# Designing a minibinder against Gp40

The target is Gp40, or possibly one domain of it.

Target sequence: MPLLSHYAVTTGLADTAHIIHHTGGTLRTATDIASRINTLNPDIDLDHQINQLLSIETDLYNIYKTINTILQEQA

The site stretches along the target's helices and takes in a connecting loop, mixing hydrophobic and polar side chains. The binder is a 75-residue minibinder with two helices joined by a loop.

Starting binder: IDEDDEDYEEDRGLRRFVVRGWKRLKKKLRRAMVKIVAIFLALVRKAVPLDDPDVAVELVDELFELLFELVRLVR

The predicted pose of the binder on its target:
């Protein structure tokens, strides 16, 4: 296997996993903001938005796990 | 330059398999990012009418900071 092609693929996957992990933290912060909005005005219904954020966080976590599994198989 | 046909064929097959998996991951990630942007804008709209304008501005600023971080990450 050409070492350069392997490095390009694994480096790209590692960078993407880092972006996904950081994005997950950002989504948790956004969920906290949504909860704070609902606390300040309980008439504002944010259940749909919170559920969407949680669903997206789950999707990103699954992608993150897949990337890490691929990277571990390369190590 | 490695001209071993067996190594070359194995490397090509591995690269194509990883590249196809990577294309699926990128598509899923892009779809997730579009959803995240839409949710952030929905949270901004719901934060604007809060009764305390100083709190509303603070929450809107936090949401836009998160959005700009996401844009910088994915460019």
């Amino acid at each position: 296997m050409p070492l350069l092609s392997h490095y390009a693929v694994t480096t790209g996957l590692a960078d993407t996993a880092h972006i996904i992990h950081h994005t997950g933290g950002t989504l948790r912060t956004a969920t906290d903001i949504a909860s704070r909005i609902n606390t300040l005005n309980p008439d504002i219904d944010l259940d749909h938005q919170i559920n969407q954020l949680l669903s997206i966080e789950t999707d990103l976590y699954n992608i993150y796990k897949t990337i890490n599994t691929i990277l571990q198989e390369q190590a | 330059i490695d001209e071993d046909d067996e190594d070359y064929e194995e490397d090509r097959g591995l690269r194509r398999f990883v590249v196809r998996g990577w294309k699926r991951l990128k598509k899923k990630l892009r779809r997730a990012m579009v959803k995240i942007v839409a949710i952030f804008l929905a949270l901004v709209r719901k934060a604007v009418p809060l009764d305390d304008p100083d709190v509303a501005v603070e929450l809107v600023d936090e949401l836009f900071e998160l959005l700009f971080e996401l844009v910088r990450l994915v460019r």

All structures and binding outcomes here come from computation, not measurement. Each design adds mutations to the best binder so far, called the working design, and is compared with it. Mutations always refer to the binder, and target residues are identified as such.

## 1. K35R/K46R

Binder K35 grazes target I56, while binder K46 rests against target I44 and L46 and hydrogen-bonds to the target's D45 backbone. Does K35R/K46R enhance binding?

No, predicted binding is about the same, and the working design stays. R35 packs against target I56 and forms a salt bridge with target D59, while R46 keeps the packing but loses the hydrogen bond. The gain and loss may cancel.

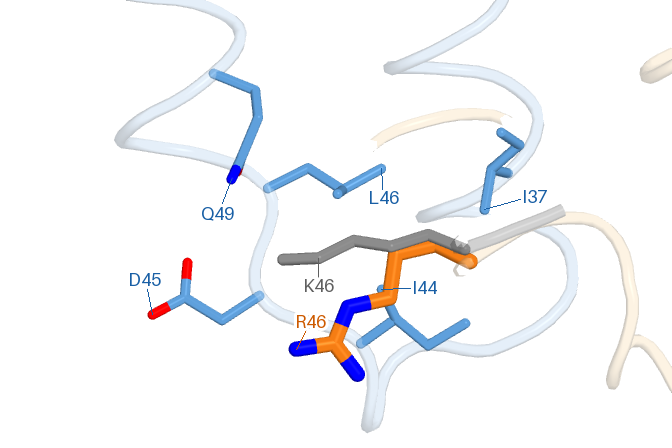
K46R beside target I44, D45 and L46, with the old side chain in gray, the new one in orange and target residues in blue. Dashes in these pictures mark polar contacts in a single prediction; the text counts only contacts that most of the models share.

## 2. V18L/V19R/E69A

Binder V18 contacts target V9, binder V19 has no steady partner, and binder E69 brushes target H22. How does V18L/V19R/E69A change binding?

It erodes predicted binding and is dropped. The binder cannot be placed confidently on the target, so no contacts explain the loss.

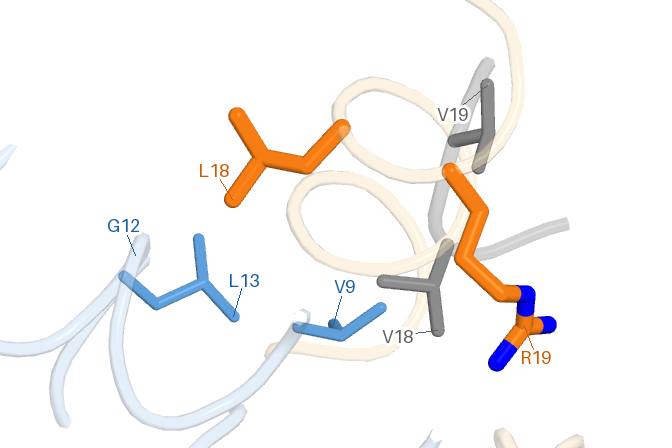
V18L and V19R, overlaid on the earlier pose, near target V9, G12 and L13.

## 3. L59K/L70E

On the binder's second helix, L59 meets target I33, and L70 meets target T23 and T26. Would L59K/L70E disrupt binding?

Yes, binding is predicted to weaken, so both leucines stay. No reliable pose emerges. Putting charges where leucines packed may be costly, because charged groups resist giving up their surrounding water.

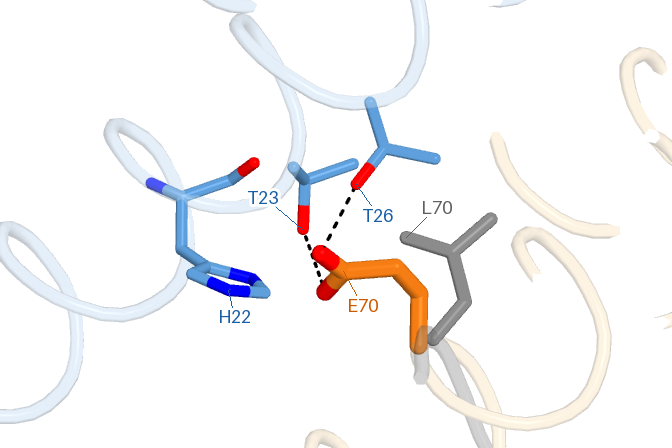
L70E with target H22, T23 and T26.

## 4. D11M/A42S/L50V

Binder D11 makes no steady contact, A42 skims target Q49, and binder L50 lies against target I37 and L40. True or false: would D11M/A42S/L50V outperform the working design?

False, it is predicted to underperform and is set aside. Its placement is uncertain. The shorter valine might fall short of the hydrophobic patch, but the other mutations could also matter.

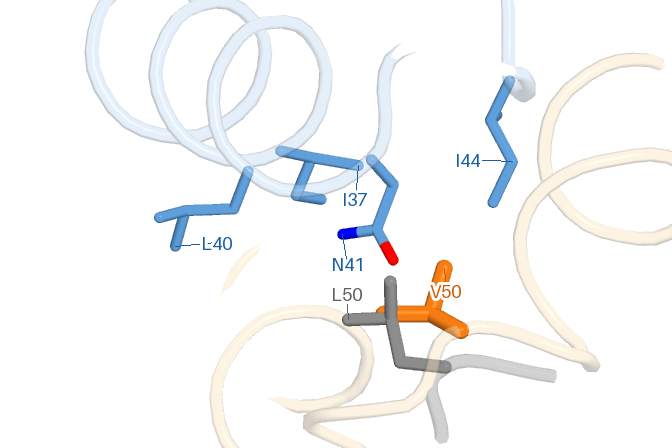
L50V among target I37, L40, N41 and I44.

## 5. F40W/L59Y

Binder F40 sits against target T26 and A30, and binder L59 against target I33. Would F40W/L59Y likely compromise the binder's hold?

Yes, the modelled hold weakens, and neither mutation is kept. There is no dependable pose to inspect. Enlarging both side chains at once may crowd the interface, or tyrosine's hydroxyl may lack a partner.

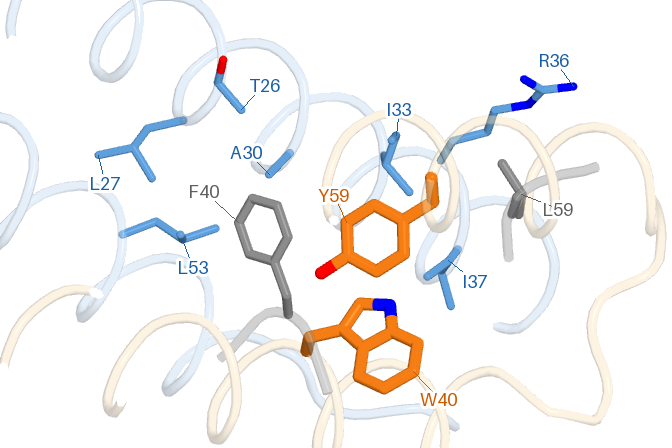
L59Y and F40W, overlaid on the earlier pose, near target T26, L27, A30 and I33.

## 6. L50W/E69Y/L70Q

Binder L50 contacts target I37 and L40. Binder E69 just reaches target H22, and binder L70 covers target T23 and T26. Does L50W/E69Y/L70Q enhance binding?

No, it reduces predicted binding, leaving the start as the working design. The new contacts are unresolved, though extra bulk at 50 or a polar amide at 70 could spoil the packing.

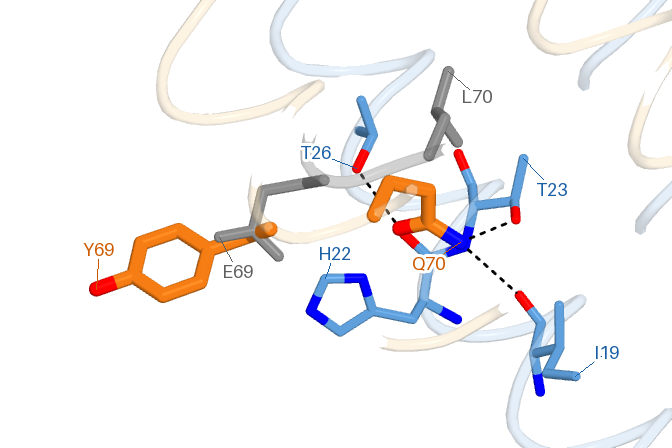
L70Q and E69Y beside target I19, H22, T23 and T26.

## 7. A42Y/K46I/V55F

Binder A42 grazes target Q49, and V55, in the binder's loop, grazes target L40. Binder K46 contacts target I44, L46 and the D45 backbone. How does A42Y/K46I/V55F change binding?

It boosts predicted binding and becomes the working design. Y42 lies against target L46 and Q49, I46 against target I44, and F55 against target I33 and R36. The two rings plausibly cover enough surface to outweigh the lost hydrogen bond. The pose also shifts, trading contacts elsewhere, so no single mutation can take the credit.

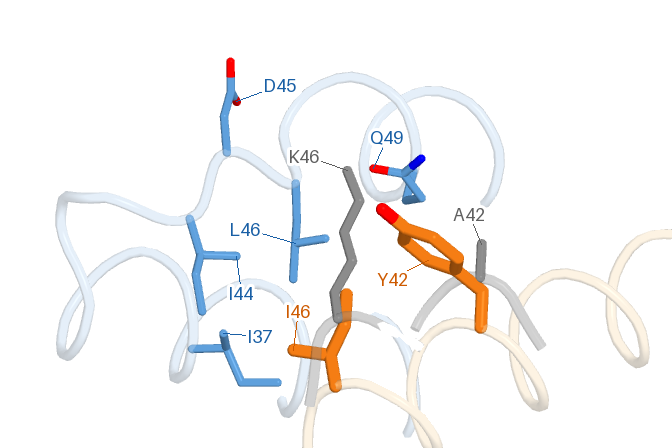
K46I and A42Y with target I44, D45, L46 and Q49.

## 8. E10S/D11N/L73M

Binder E10 has no steady partner, D11 brushes target H6 and Q74, and binder L73 rests on target I19. Would E10S/D11N/L73M disrupt binding?

Yes, computed binding falls, and the design is discarded. S10 still lacks a partner, N11 skims target P2 and H6, and M73 moves to target T16. These modest differences do not clearly explain the result.

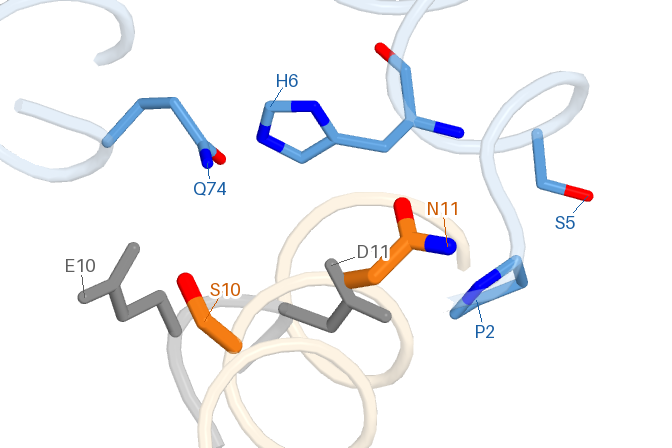
D11N and E10S near target P2, S5, H6 and Q74.

## 9. W22L/I36F/I46E

Binder W22 covers target G12, L13 and T16. Binder I36 meets target L27 and I56, and binder I46 meets target I44. True or false: would W22L/I36F/I46E outperform the working design?

False, it is predicted to do far worse and is rejected. No trustworthy pose remains. Losing tryptophan's broad face, crowding position 36 and placing a charge beside target I44 are all possible causes.

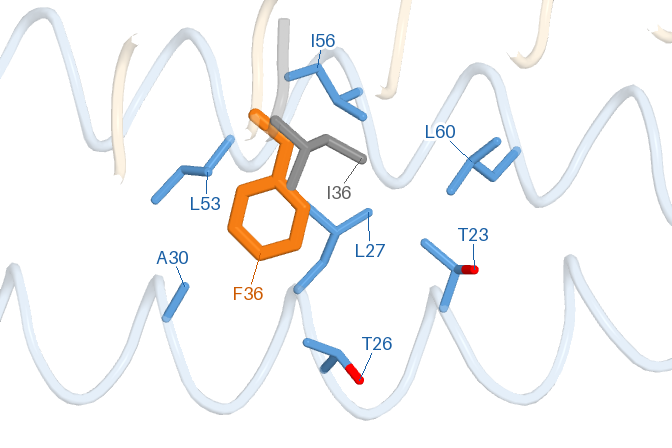
I36F among target L27, A30, L53 and I56.

## 10. D11L/L50A

Binder D11 lightly touches target H6 and Q74, while binder L50 leans on target I37. Would D11L/L50A likely compromise the hold?

Yes, the predicted hold is far weaker, and the working design stands. The pose is uncertain. As in design 4, shortening L50 may remove useful packing, but both designs also make position 11 hydrophobic, so the effects cannot be separated.

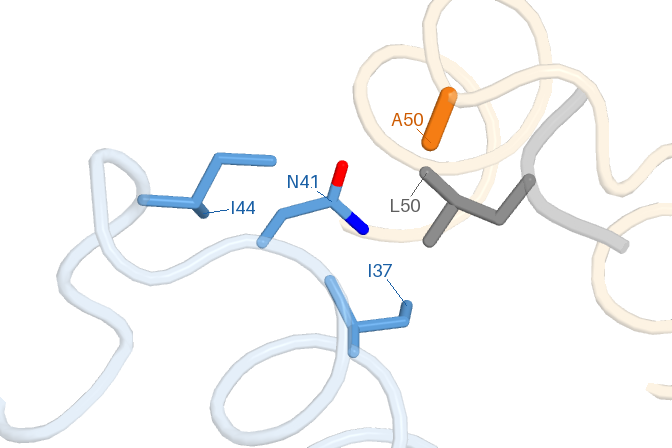
L50A beside target I37, N41 and I44.

## 11. F17W/I46Y

Binder F17 contacts target I70, and binder I46 contacts target I44. Does F17W/I46Y enhance binding?

No, it greatly reduces predicted binding and is not kept. The binder finds no convincing placement. One or both positions may lack room for a larger side chain.

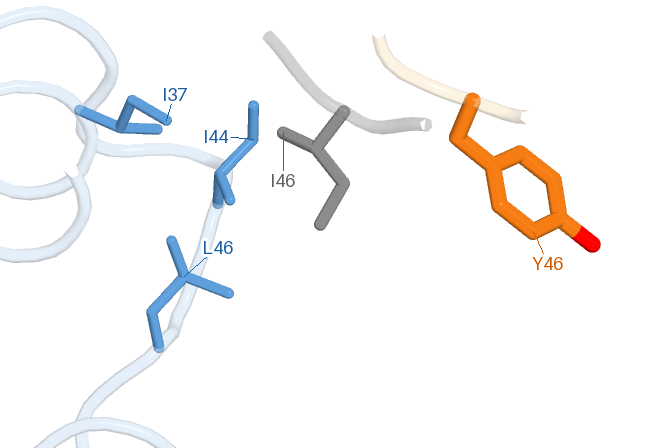
I46Y, overlaid on the earlier pose, with target I37, I44 and L46.

## 12. K35R/L73A

Binder K35 only brushes target I56, and binder L73 sits on target I19. How does K35R/L73A change binding?

It boosts computed binding, and both mutations carry forward. R35 again packs against target I56 and pairs with target D59, while A73 still reaches target I19. The salt bridge is a plausible contributor, perhaps offset by K46R in design 1, but arginine is never tested alone.

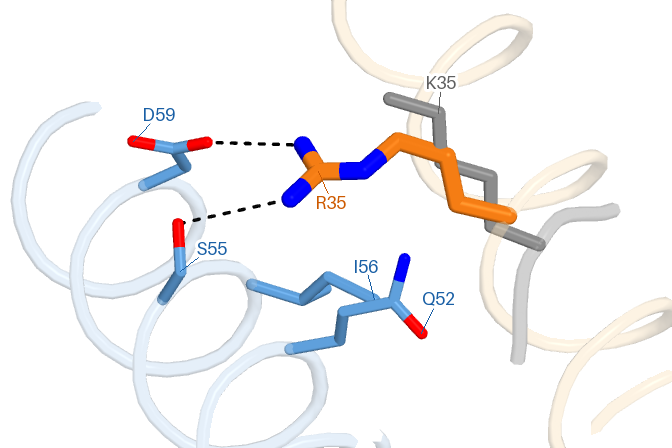
K35R with target Q52, S55, I56 and D59.

## 13. I39V/L59W

Binder I39 touches target Q49, Q52 and L53, and binder L59 touches target A30 and I33. Would I39V/L59W disrupt binding?

No, it enhances predicted binding and becomes the working design. V39 retains target Q52 and L53, while W59 spreads across target T26, T29, A30 and I33. The small threonine and alanine side chains probably leave space for a ring. That suggests design 5 suffers from F40W or the tyrosine hydroxyl more than from a ring at 59, although its surroundings differ.

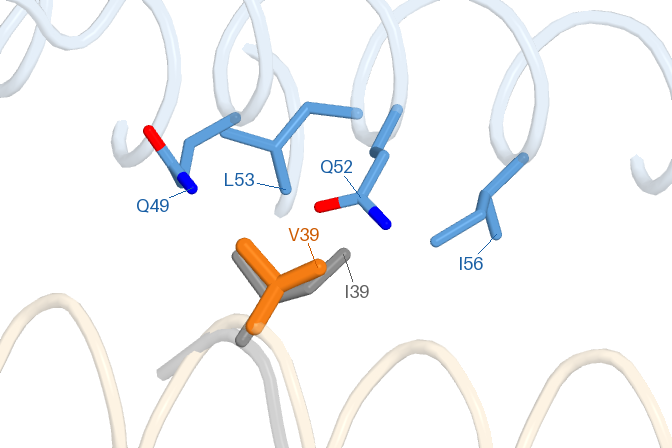
I39V beside target Q49, Q52, L53 and I56.

## 14. L14H/L50Q/L66N

Binder L14 meets target H6, V9 and Q74. Binder L50 now meets target N41 and I44, and binder L66 meets target H22 and T23. True or false: would L14H/L50Q/L66N outperform the working design?

False, predicted binding is far worse, so the leucines stay. H14 hydrogen-bonds to target Q74, Q50 touches target I44, and N66 contacts target T23 and hydrogen-bonds to target T26. Binder F17 loses its packing on target L13 and I70. The new hydrogen bonds apparently fail to repay the loss of hydrophobic contact.

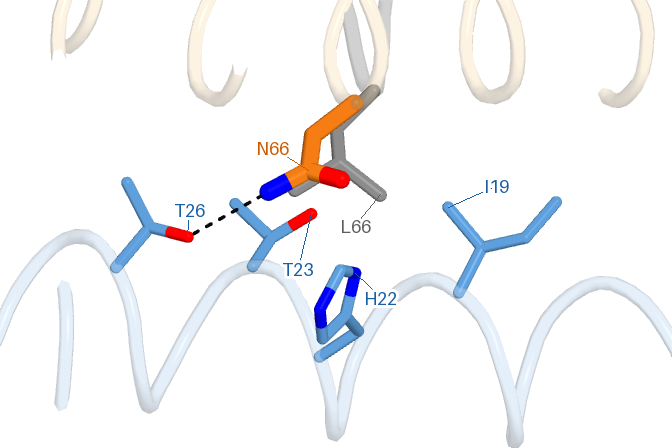
L66N near target I19, H22, T23 and T26.

## 15. V18L/A32N/W59F

Binder V18 now grazes target V9, and binder A32 skims target I56 and L60. Binder W59 covers target T26, T29, A30 and I33. Would V18L/A32N/W59F likely compromise the hold?

Unlikely; the hold is predicted to tighten, and this becomes the working design. L18 packs against target V9. N32 lies against target I56 and D59, hydrogen-bonding to the latter, and F59 keeps tryptophan's partners. The smaller ring seems sufficient, while the longer side chains may close gaps. V18L also appears in the weaker design 2, so its own contribution is unclear.

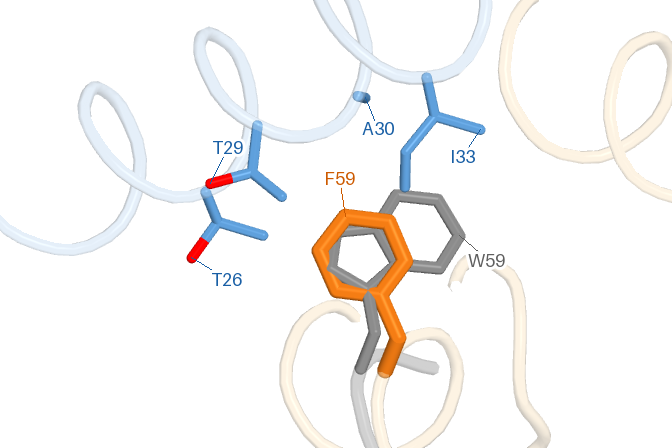
W59F with target T26, T29, A30 and I33.

## 16. G13Q/N32W/L66T

Binder G13 has no steady contact, N32 touches target I56 and hydrogen-bonds to target D59, and binder L66 rests on target H22. Does G13Q/N32W/L66T enhance binding?

No, predicted binding drops sharply, and the design is discarded. Q13 finds no steady partner. W32 covers target I56, D59, L60 and I63 but loses the hydrogen bond, and T66 contacts target T23 and T26, hydrogen-bonding to the latter. Binder L25 loses target T66, and binder K28 and L29 lose target I63. Tryptophan may displace these neighbours, and a polar residue at 66 may again be costly.

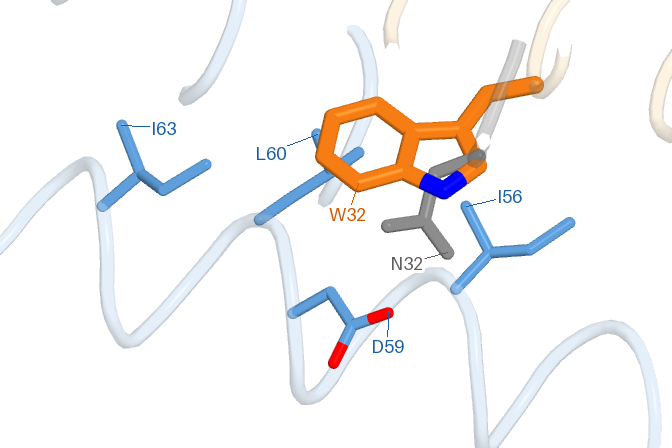
N32W beside target I56, D59, L60 and I63.

## The resulting binder

Design 15 is the best overall, with a confidently modelled interface and far better predicted binding than the start. It carries V18L/A32N/K35R/I39V/A42Y/K46I/V55F/L59F/L73A.

Final sequence: IDEDDEDYEEDRGLRRFLVRGWKRLKKKLRRNMVRIVAVFLYLVRIAVPLDDPDFAVEFVDELFELLFELVRAVR

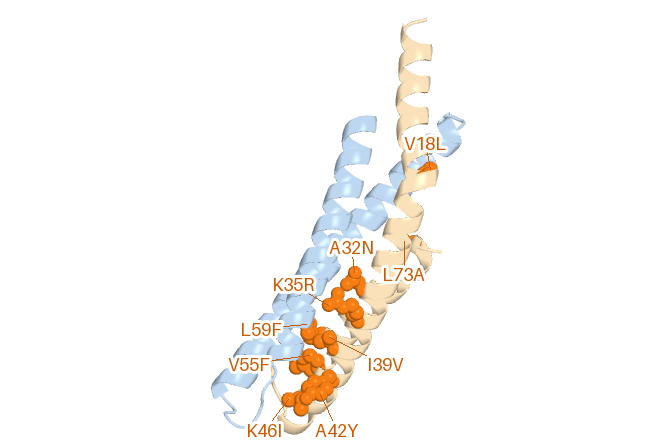
The whole final complex, with the target in pale blue, the binder in pale orange and side chains that differ from the start as orange spheres.

## What Gp40 wants from a binder

The predictions favor a long hydrophobic face on the binder's first helix. Binder L14, F17, L18, W22, L25 and L29 cover a surface including target V9, L13, I63, I67 and I70. Binder I36, V39, F40, L43, I46 and L50 extend that face toward the target's loop.

They also favor rings at selected binder positions: tyrosine at 42 against target L46 and Q49, phenylalanine at 55 against target I33, and phenylalanine or tryptophan at 59 over target T26 to I33. Alanine appears sufficient at binder 73. The favored polar residues have matching partners, with binder N32 and R35 engaging target D59, and binder D52 and D54 pairing with target R36.

Because every mutation comes in a group, the warnings are inferences. The predictions argue against replacing binder L50, making binder 14, 66 or 70 polar, and putting glutamate or tyrosine at binder 46. They also disfavor tryptophan at binder 17, 32 or 40 and phenylalanine at 36, where extra bulk may disturb existing packing.